Side-chain preferences of an antibody Fv against a plasmid stabilization protein

The starting design was an antibody Fv set against the helices and strands of its target, a plasmid stabilization protein from Flavobacteriales. Nothing was measured at the bench: all structures and effects on binding were computed.

Target sequence: MKIVWEDRALSDLKNAISFIKLQSPKNAEMVLEKLIKLSESLSNMPYKFPKEPVYNRENIRFVTKWSFKIIYQVENEMIIILRIFSIHQNPDKILE

Starting design: VH: QVQLVESGGGVVQPGRSLRLSCAASGFTVSSYAMHWVRQAPGKGLEWVAVITGRDGITYSVDSVKGRFTISRDNSKNTLFLQMNSLRAEDTAVYYCAKNLYSGLQHGVMDVWGQGTTVTVSS VL: QSVLTQPPSVSAAPGQKVTISCSGSSSNIEYRYVSWYQQLPGTAPKLLIYDNNQRASGIPDRFSGSKSGTSTTLGITGLQTGDEADYYCGTFDLWYLEVVFGGGTKLTVL

The predicted pose of the binder on its target:
């Protein structure tokens, strides 16, 4: 199963990592690695994590790691990473 | 017959500006990510910038940030690179390239132009 | 200095096989998709391989790609003198949010 990142999710990742780099480059490297590994693992049992309630579709799921919410879609033998949302951000911005 | 044709290269002094154009035919430029890649004389390929297809999000290599701007004109099916504050190290052949996909995540350049030469010297 | 590391040159005789390696990291080769490009002298690069192991349209099956961990390899069998070129690996890097290329490998067919 192929893992694909939406352009918005790449931008989300950049913003998350850039903020952490200012405080600790070592932590930024570790966070990047862990978020990538978690995202790549989603091909294994992709429906085991809950449905994302704002999208409210059976094929759009989420998983959390630290303060980050990874939102993904299961589609046509692909996992599409839609967002990496900080749980401290306004939840109304999920669909933007 | 998908084709990309670059123009706008030339010889300029450091600190000056050039605008490169890339005319696309056989496909709609806004449907794909579009790249600029440069190659200094005798050197390897260096990625410069990209504009994504649908959303028009841009990224560029750190060495050109604040100096180069990638853009497109969808009505003319044309990609641009505005190069300001040119330096000697910007001397290269500049290629435009079509990404295979609309988004950037694969970074696969399936169609390339012939290149246009930029020489920055005093 | 390239984010991706390639040997600067390789050589083999006509009819033989050669491999070109490319090494990266978890932010690029390991978890992203690799492409390979051929650049004949005096010409623009041409896509050979995309998505790690898929041949571009019109590329003969004697060109192949593979990936294992943070490393990727271009294989060329049945070498021809027309294969003398520079070869580049490329991929997207999640740390820099950039496309990154290897430094290139010059293939000489002796």
């Amino acid at each position: 199963m192929k893992i694909v990142w939406e352009d918005r999710a790449l931008s989300d990742l950049k913003n998350a990592i850039s903020f952490i780099k200012l405080q600790s480059p070592k932590n930024a490297e570790m966070v990047l690695e862990k978020l990538i590994k978690l995202s790549e693992s989603l091909s294994n049992m992709p429906y085991k994590f809950p449905k994302e309630p704002v999208y409210n579709r059976e094929n759009i799921r989420f998983v959390t790691k630290w303060s980050f919410k990874i939102i993904y879609q299961v589609e046509n033998e692909m996992i599409i990473i839609l967002r990496i949302f900080s749980i401290h951000q306004n939840p109304d911005k999920i669909l933007e | 017959q998908v084709q990309l044709v670059e123009s706008g290269g030339g010889v300029v002094q450091p600190g000056r500006s050039l605008r490169l154009s890339c005319a696309a035919s056989g496909f709609t430029v806004s449907s794909y990510a579009m790249h600029w890649v440069r190659q200094a004389p005798g050197k390897g390929l260096e990625w410069v910038a990209v504009i994504t297809g649908r959303d028009g999000i841009t990224y560029s290599v750190d060495s050109v940030k604040g100096r180069f701007t990638i853009s497109r004109d969808n009505s003319k099916n044309t990609l641009f690179l505005q190069m300001n504050s040119l330096r000697a190290e910007d001397t290269a052949v500049y290629y435009c390239a079509k990404n295979l996909y609309s988004g950037l995540q694969h970074g696969v350049m399936d169609v390339w132009g012939q290149g246009t030469t930029v020489t920055v010297s005093s | 200095q390239s984010v991706l590391t390639q040997p600067p040159s390789v050589s083999a005789a006509p009819g033989q096989k050669v491999t070109i390696s490319c090494s990266g990291s978890s932010s690029n080769i390991e978890y992203r998709y690799v492409s390979w490009y051929q650049q004949l002298p005096g010409t623009a690069p041409k896509l050979l391989i995309y998505d790690n192991n898929q041949r571009a349209s019109g590329i003969p099956d004697r060109f192949s790609g593979s990936k294992s961990g943070t490393s990727t390899t271009l294989g060329i069998t049945g070498l021809q003198t027309g294969d003398e070129a520079d070869y580049y690996c490329g991929t997207f890097d999640l740390w820099y949010l950039e496309v990154v290329f290897g430094g290139g490998t010059k293939l000489t067919v002796l």

Numbering is sequential along each chain, with no antibody scheme applied. The light chain covered the helical face. Its CDR-L3 residues F92, L94, W95 and L97 lay over a largely hydrophobic surface that included target L10, L13, I17, L32 and I36. Light-chain Y31 and R32 met target E40, while light-chain Y33 and D51 held target K2 on the first strand. The heavy chain gathered mainly around target V4 and D7.

Mutant 1. Changing Y to F at light-chain position 31, in CDR-L1, left computed binding about level. The ring still rested on target I36 and K37, though it no longer touched E40, and the backbone hydrogen bond from heavy-chain L104 to target D7 was lost. The hydroxyl seemed dispensable, and the start remained the running best.

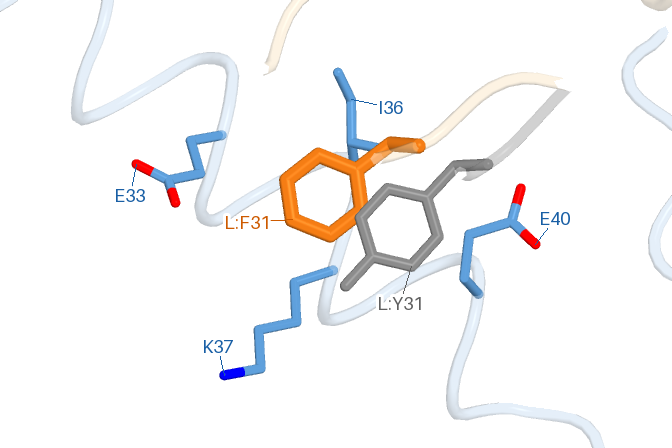
Light-chain Y to F at position 31 beside target I36, K37 and E40, with the old side chain gray, the new one orange and target residues blue. The close-ups each come from a single predicted structure, whose polar contacts are dashed; the discussion ignores those that don't recur across predictions.

Mutant 2. In CDR-H3, L to Y at heavy-chain position 104 made little difference to the modelled interaction. Leucine had made a backbone hydrogen bond to target D7, whereas tyrosine only grazed D7 and L10, finding no real seat for its ring.

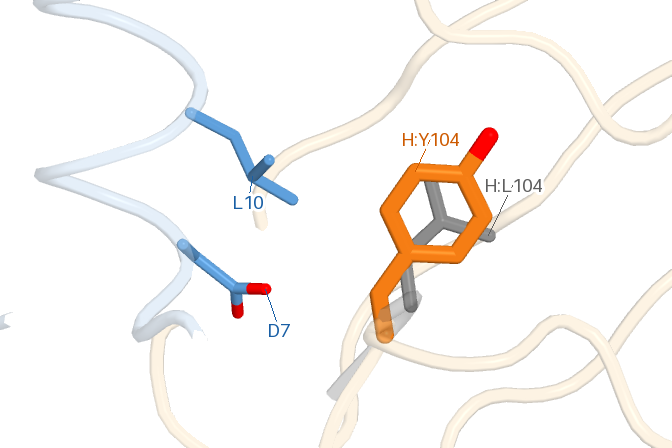
Heavy-chain L to Y at position 104, with target D7 and L10.

Mutant 3. L to F at heavy-chain position 104 was expected neither to help nor to hurt. This ring also just brushed target D7 and L10, without the backbone hydrogen bond, and heavy-chain Q105 came off target V4. Aromatic bulk apparently offered nothing over leucine here.

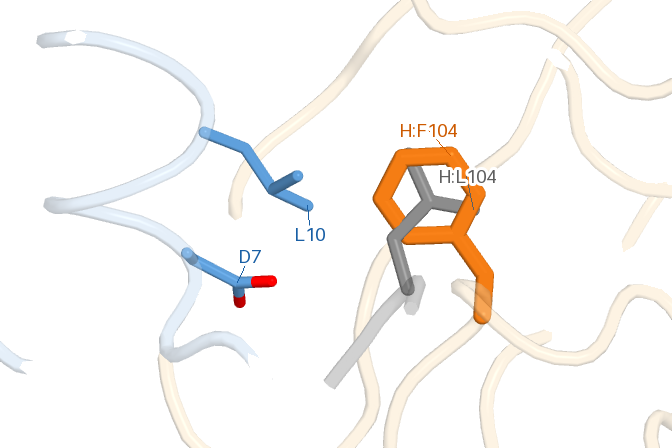
Heavy-chain L to F at position 104, with target D7 and L10.

Mutant 4. With L to R at heavy-chain position 104, computed binding went up, and this became the running best. In place of the backbone hydrogen bond, arginine made glancing contact with target V4, W5, E6, D7, M78 and I80, while light-chain L97 left target L10. Those contacts hardly explained the gain, but a positive charge may have suited the acidic E6 and D7.

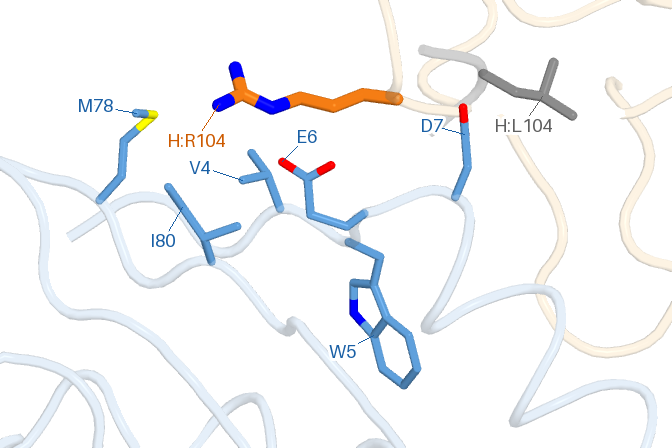
Heavy-chain L to R at position 104, with target V4, W5, E6, D7, M78 and I80.

Mutant 5. The modelled interaction got weaker with Q to I at heavy-chain position 105. Glutamine had lain at the edge of contact with target W5, and isoleucine leaned on L10 instead. Added hydrophobic contact was not enough, perhaps because a polar amide was better suited to the neighbouring strand backbone.

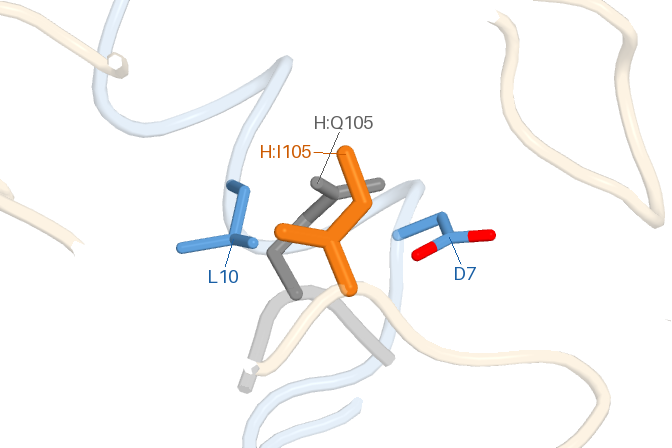
Heavy-chain Q to I at position 105, with target D7 and L10.

Mutant 6. Q to M at heavy-chain position 105 was predicted to destabilize the complex. The light touch on target W5 gave way to a backbone hydrogen bond with D7, and light-chain R32 lost its salt bridge to target E40. Branched and flexible nonpolar replacements had both fallen short, suggesting that glutamine's polarity mattered.

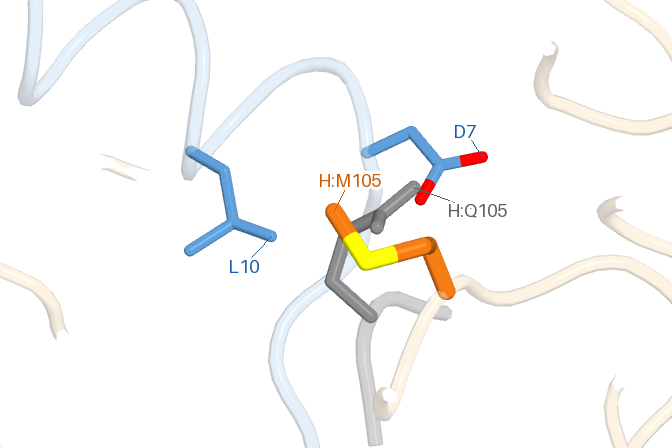
Heavy-chain Q to M at position 105, with target D7 and L10.

Mutant 7. Y to H at light-chain position 33, in CDR-L1, brought computed binding down. Histidine still lay against target K2 but lacked tyrosine's hydrogen bond to the backbone of I3. The shorter side chain probably could not reach that part of the strand.

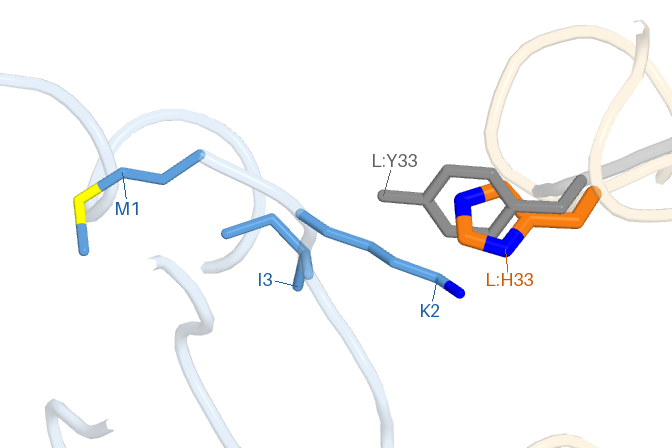
Light-chain Y to H at position 33, with target M1, K2 and I3.

Mutant 8. The edit Y to R at light-chain position 31 was expected to hurt. Arginine formed a salt bridge with target E40 but gave up tyrosine's packing against I36 and K37, and light-chain R32 lost its own bridge to E40. Light-chain L94 and W95 also slipped off target L13 and I17, respectively. A new backbone hydrogen bond between heavy-chain Q105 and target W5 apparently could not repay the lost packing.

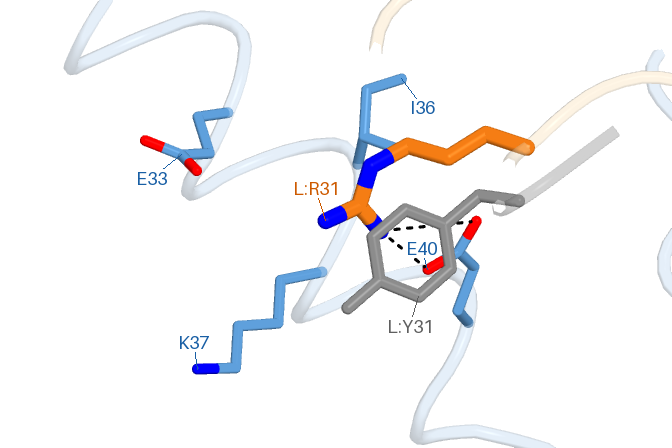
Light-chain Y to R at position 31, with target E33, I36, K37 and E40.

Mutant 9. Y to K at light-chain position 31 made the modelled interaction far weaker. Of tyrosine's partners, lysine kept only target E40, and without a salt bridge. The bridges from light-chain R32 to target E40 and from heavy-chain R54 to target E6 went too, as did the contact of light-chain L94 with target L13. Lysine seemed to share arginine's packing cost without its compensation.

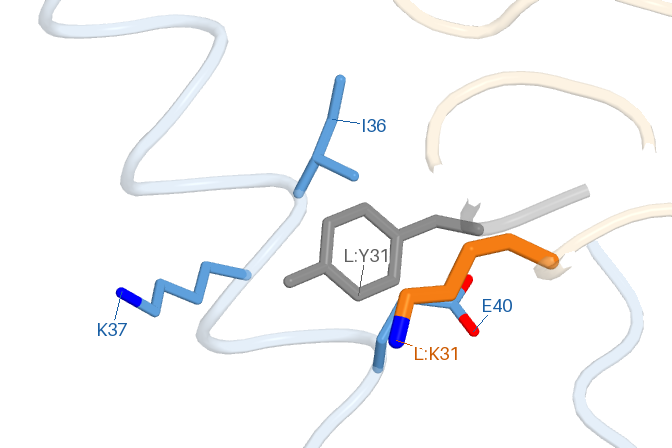
Light-chain Y to K at position 31, with target I36, K37 and E40.

Mutant 10. Computed binding held steady after S to R at light-chain position 26, in CDR-L1. Serine had skimmed target E33 and I36, and arginine made a salt bridge with E33. Heavy-chain K65 no longer sat near the like charge of target K14, but light-chain R32 and L94 lost their respective holds on target E40 and L13. Gains and losses may have cancelled, and the edit was not kept.

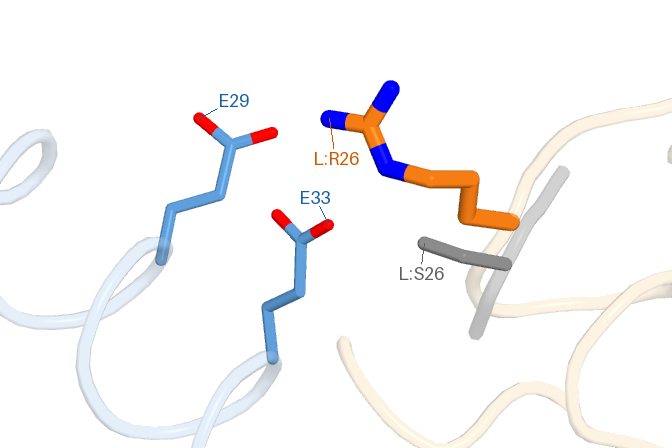
Light-chain S to R at position 26, with target E29 and E33.

Mutant 11. In CDR-L2, D to A at light-chain position 51 was predicted to destabilize the complex severely. Aspartate had formed a salt bridge with target K2, which alanine cannot do. The mutant could not be placed reliably on the target, so its contacts were unknown, but the result suggested that this charge pair was an anchor.

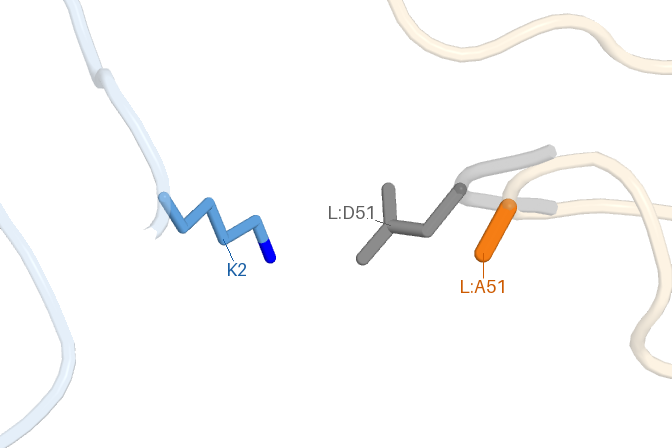
Light-chain D to A at position 51, with target K2.

Mutant 12. L to F at light-chain position 97, in CDR-L3, sent computed binding sharply up, and the edit joined heavy-chain R104 in the running best. Leucine had rested only on target K14, whereas phenylalanine spanned L10, L13 and K14. Heavy-chain R104 and H106 also engaged target D7, and light-chain L94 reached target L32. The salt bridges to target E6 and E40 were lost, along with the like-charge pairing at K14. Fuller coverage of the hydrophobic helix face was the likeliest source of the gain.

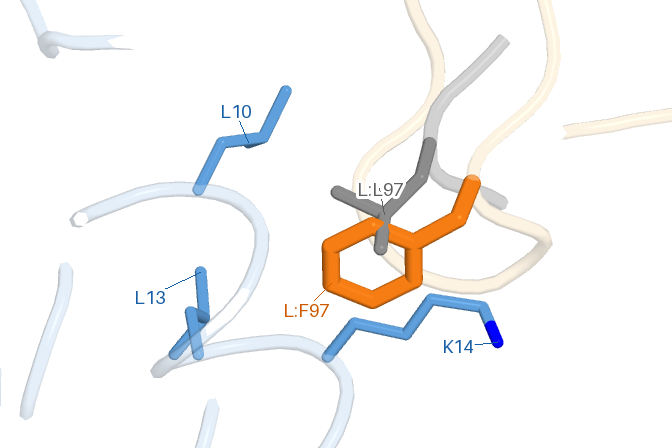
Light-chain L to F at position 97, with target L10, L13 and K14.

Mutant 13. With Y to G at light-chain position 31, the modelled interaction weakened. Packing against target I36, K37 and E40 dwindled to marginal contact with I36 and E40. Only phenylalanine had matched tyrosine here, which pointed to the ring as the useful feature.

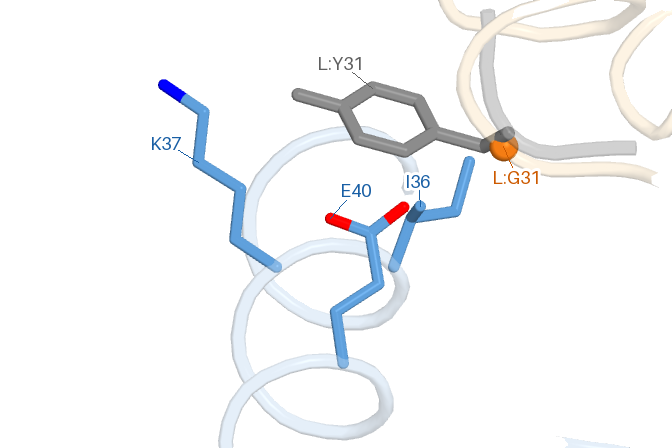
Light-chain Y to G at position 31, with target I36, K37 and E40.

Mutant 14. D to G at heavy-chain position 55, in CDR-H2, had no clear effect on computed binding and was not carried forward. Aspartate's salt bridge to target R8 disappeared, and glycine made no lasting contact. Unlike the pair at target K2, this one appeared to contribute little.

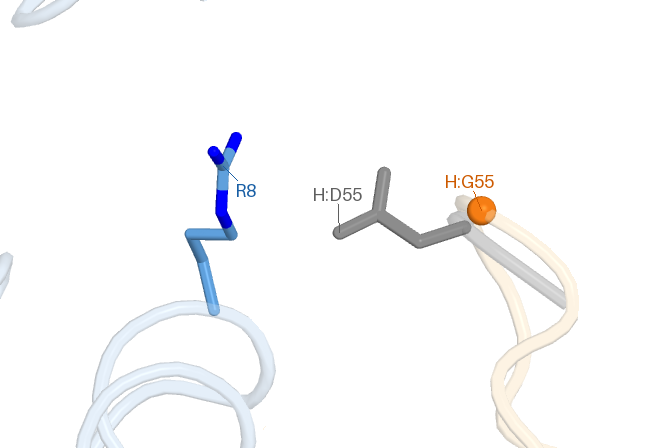
Heavy-chain D to G at position 55, with target R8.

Mutant 15. W to L at light-chain position 95, in CDR-L3, was expected to hurt. Leucine kept the backbone hydrogen bond to target K21 and the contacts with E29 and L32, but lost the packing against I17, K21 and A28. It was probably too small to cover the surface that the indole had spanned.

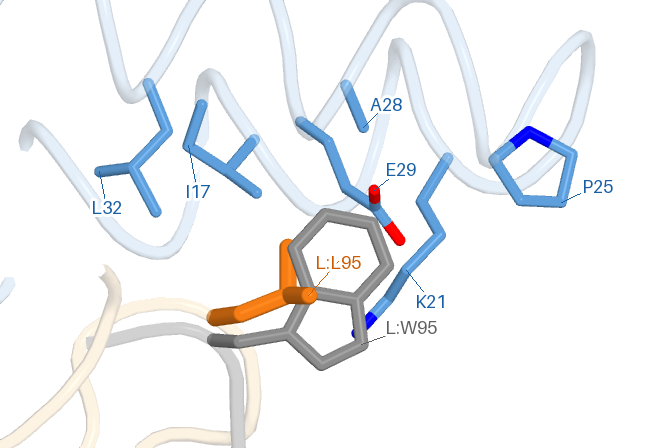
Light-chain W to L at position 95, with target I17, K21, A28, E29 and L32.

Mutant 16. The modelled interaction was essentially unchanged by D to E at heavy-chain position 55, so aspartate stayed. Glutamate sat near the like charge of target D7 rather than pairing with R8, and light-chain W95 came off target I17. These unfavorable-looking contacts did not explain the neutral result, though it agreed with the tolerance of glycine here.

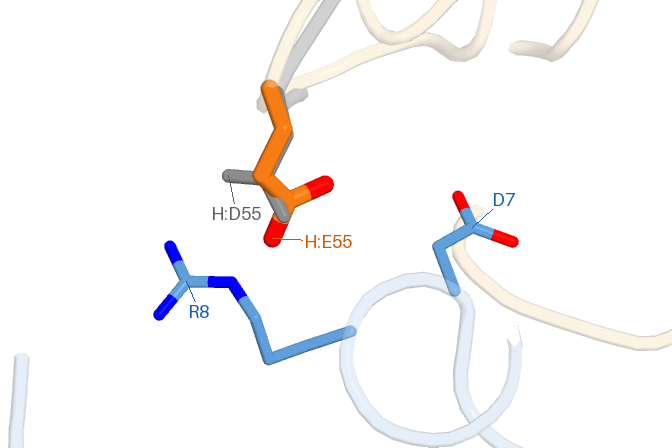
Heavy-chain D to E at position 55, with target D7 and R8.

Mutant 17. Computed binding went down with R to D at heavy-chain position 104. Arginine had lain on target V4 with a backbone hydrogen bond to D7, whereas aspartate scarcely reached D7. Heavy-chain G103 lost its backbone bond to target D7, and heavy-chain H106 left D7 and L10, although heavy-chain I57 gained contact with D7. Repulsion from the acidic patch plausibly unsettled the loop, fitting the order at this position: positive, then neutral, then negative.

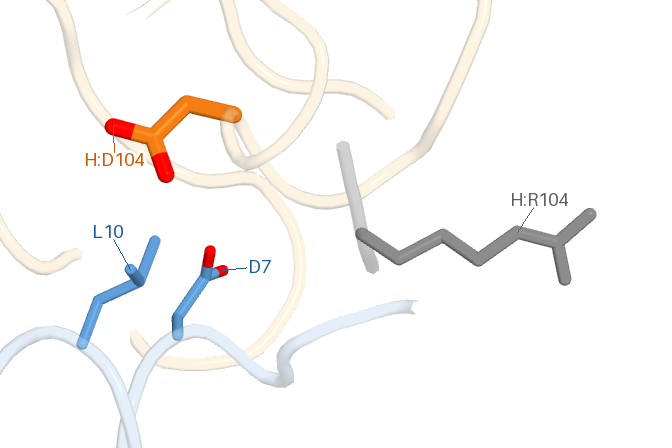
Heavy-chain R to D at position 104, with target D7 and L10 and the old binder laid onto the new pose.

Mutant 18. F to W at light-chain position 97 was predicted to stabilize the complex and was kept. Tryptophan covered the same target residues, L10, L13 and K14, perhaps more fully. Heavy-chain Q105 gained a backbone hydrogen bond with target W5, light-chain E30 a salt bridge with target K37, and light-chain Y31 a contact with target L32. Heavy-chain H106 and light-chain F92 and W95 each shed some packing, so the benefit may have come partly from the interface resettling.

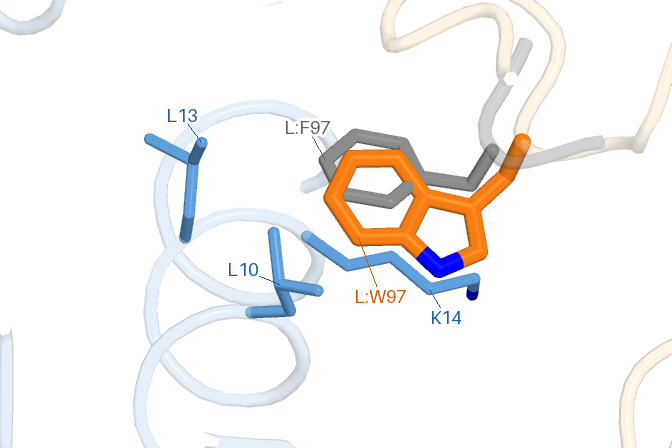
Light-chain F to W at position 97, with target L10, L13 and K14.

The best design overall was mutant 18, carrying L to R at heavy-chain position 104 and L to W at light-chain position 97. Its computed binding was far above that of the start, and its interface was predicted with confidence.

Final design: VH: QVQLVESGGGVVQPGRSLRLSCAASGFTVSSYAMHWVRQAPGKGLEWVAVITGRDGITYSVDSVKGRFTISRDNSKNTLFLQMNSLRAEDTAVYYCAKNLYSGRQHGVMDVWGQGTTVTVSS VL: QSVLTQPPSVSAAPGQKVTISCSGSSSNIEYRYVSWYQQLPGTAPKLLIYDNNQRASGIPDRFSGSKSGTSTTLGITGLQTGDEADYYCGTFDLWYWEVVFGGGTKLTVL

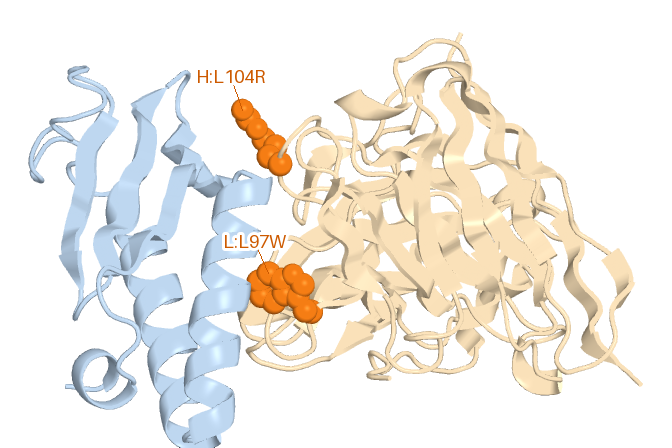
The whole final complex, with the target pale blue, the binder pale orange and the side chains that differ from the start as orange spheres.

Against this target, the predictions favored aromatic side chains over the helices: tryptophan, or failing that phenylalanine, at light-chain 97 on target L10, L13 and K14; tryptophan at light-chain 95 near target K21 and A28; and tyrosine or phenylalanine at light-chain 31 on target I36. Around the first strand they favored polar partners: light-chain D51 for target K2, light-chain Y33 for the backbone of target I3, heavy-chain Q105 for the backbone of target W5, and arginine at heavy-chain 104 near target E6 and D7. They disfavored shrinking those aromatic residues, trading the ring at light-chain 31 for a positive charge, removing the acid at light-chain 51, and making heavy-chain 104 acidic or 105 nonpolar. Salt bridges were not equally valuable in the models: the one to target K2 looked essential, while adding one to E33 or losing one to R8 changed little.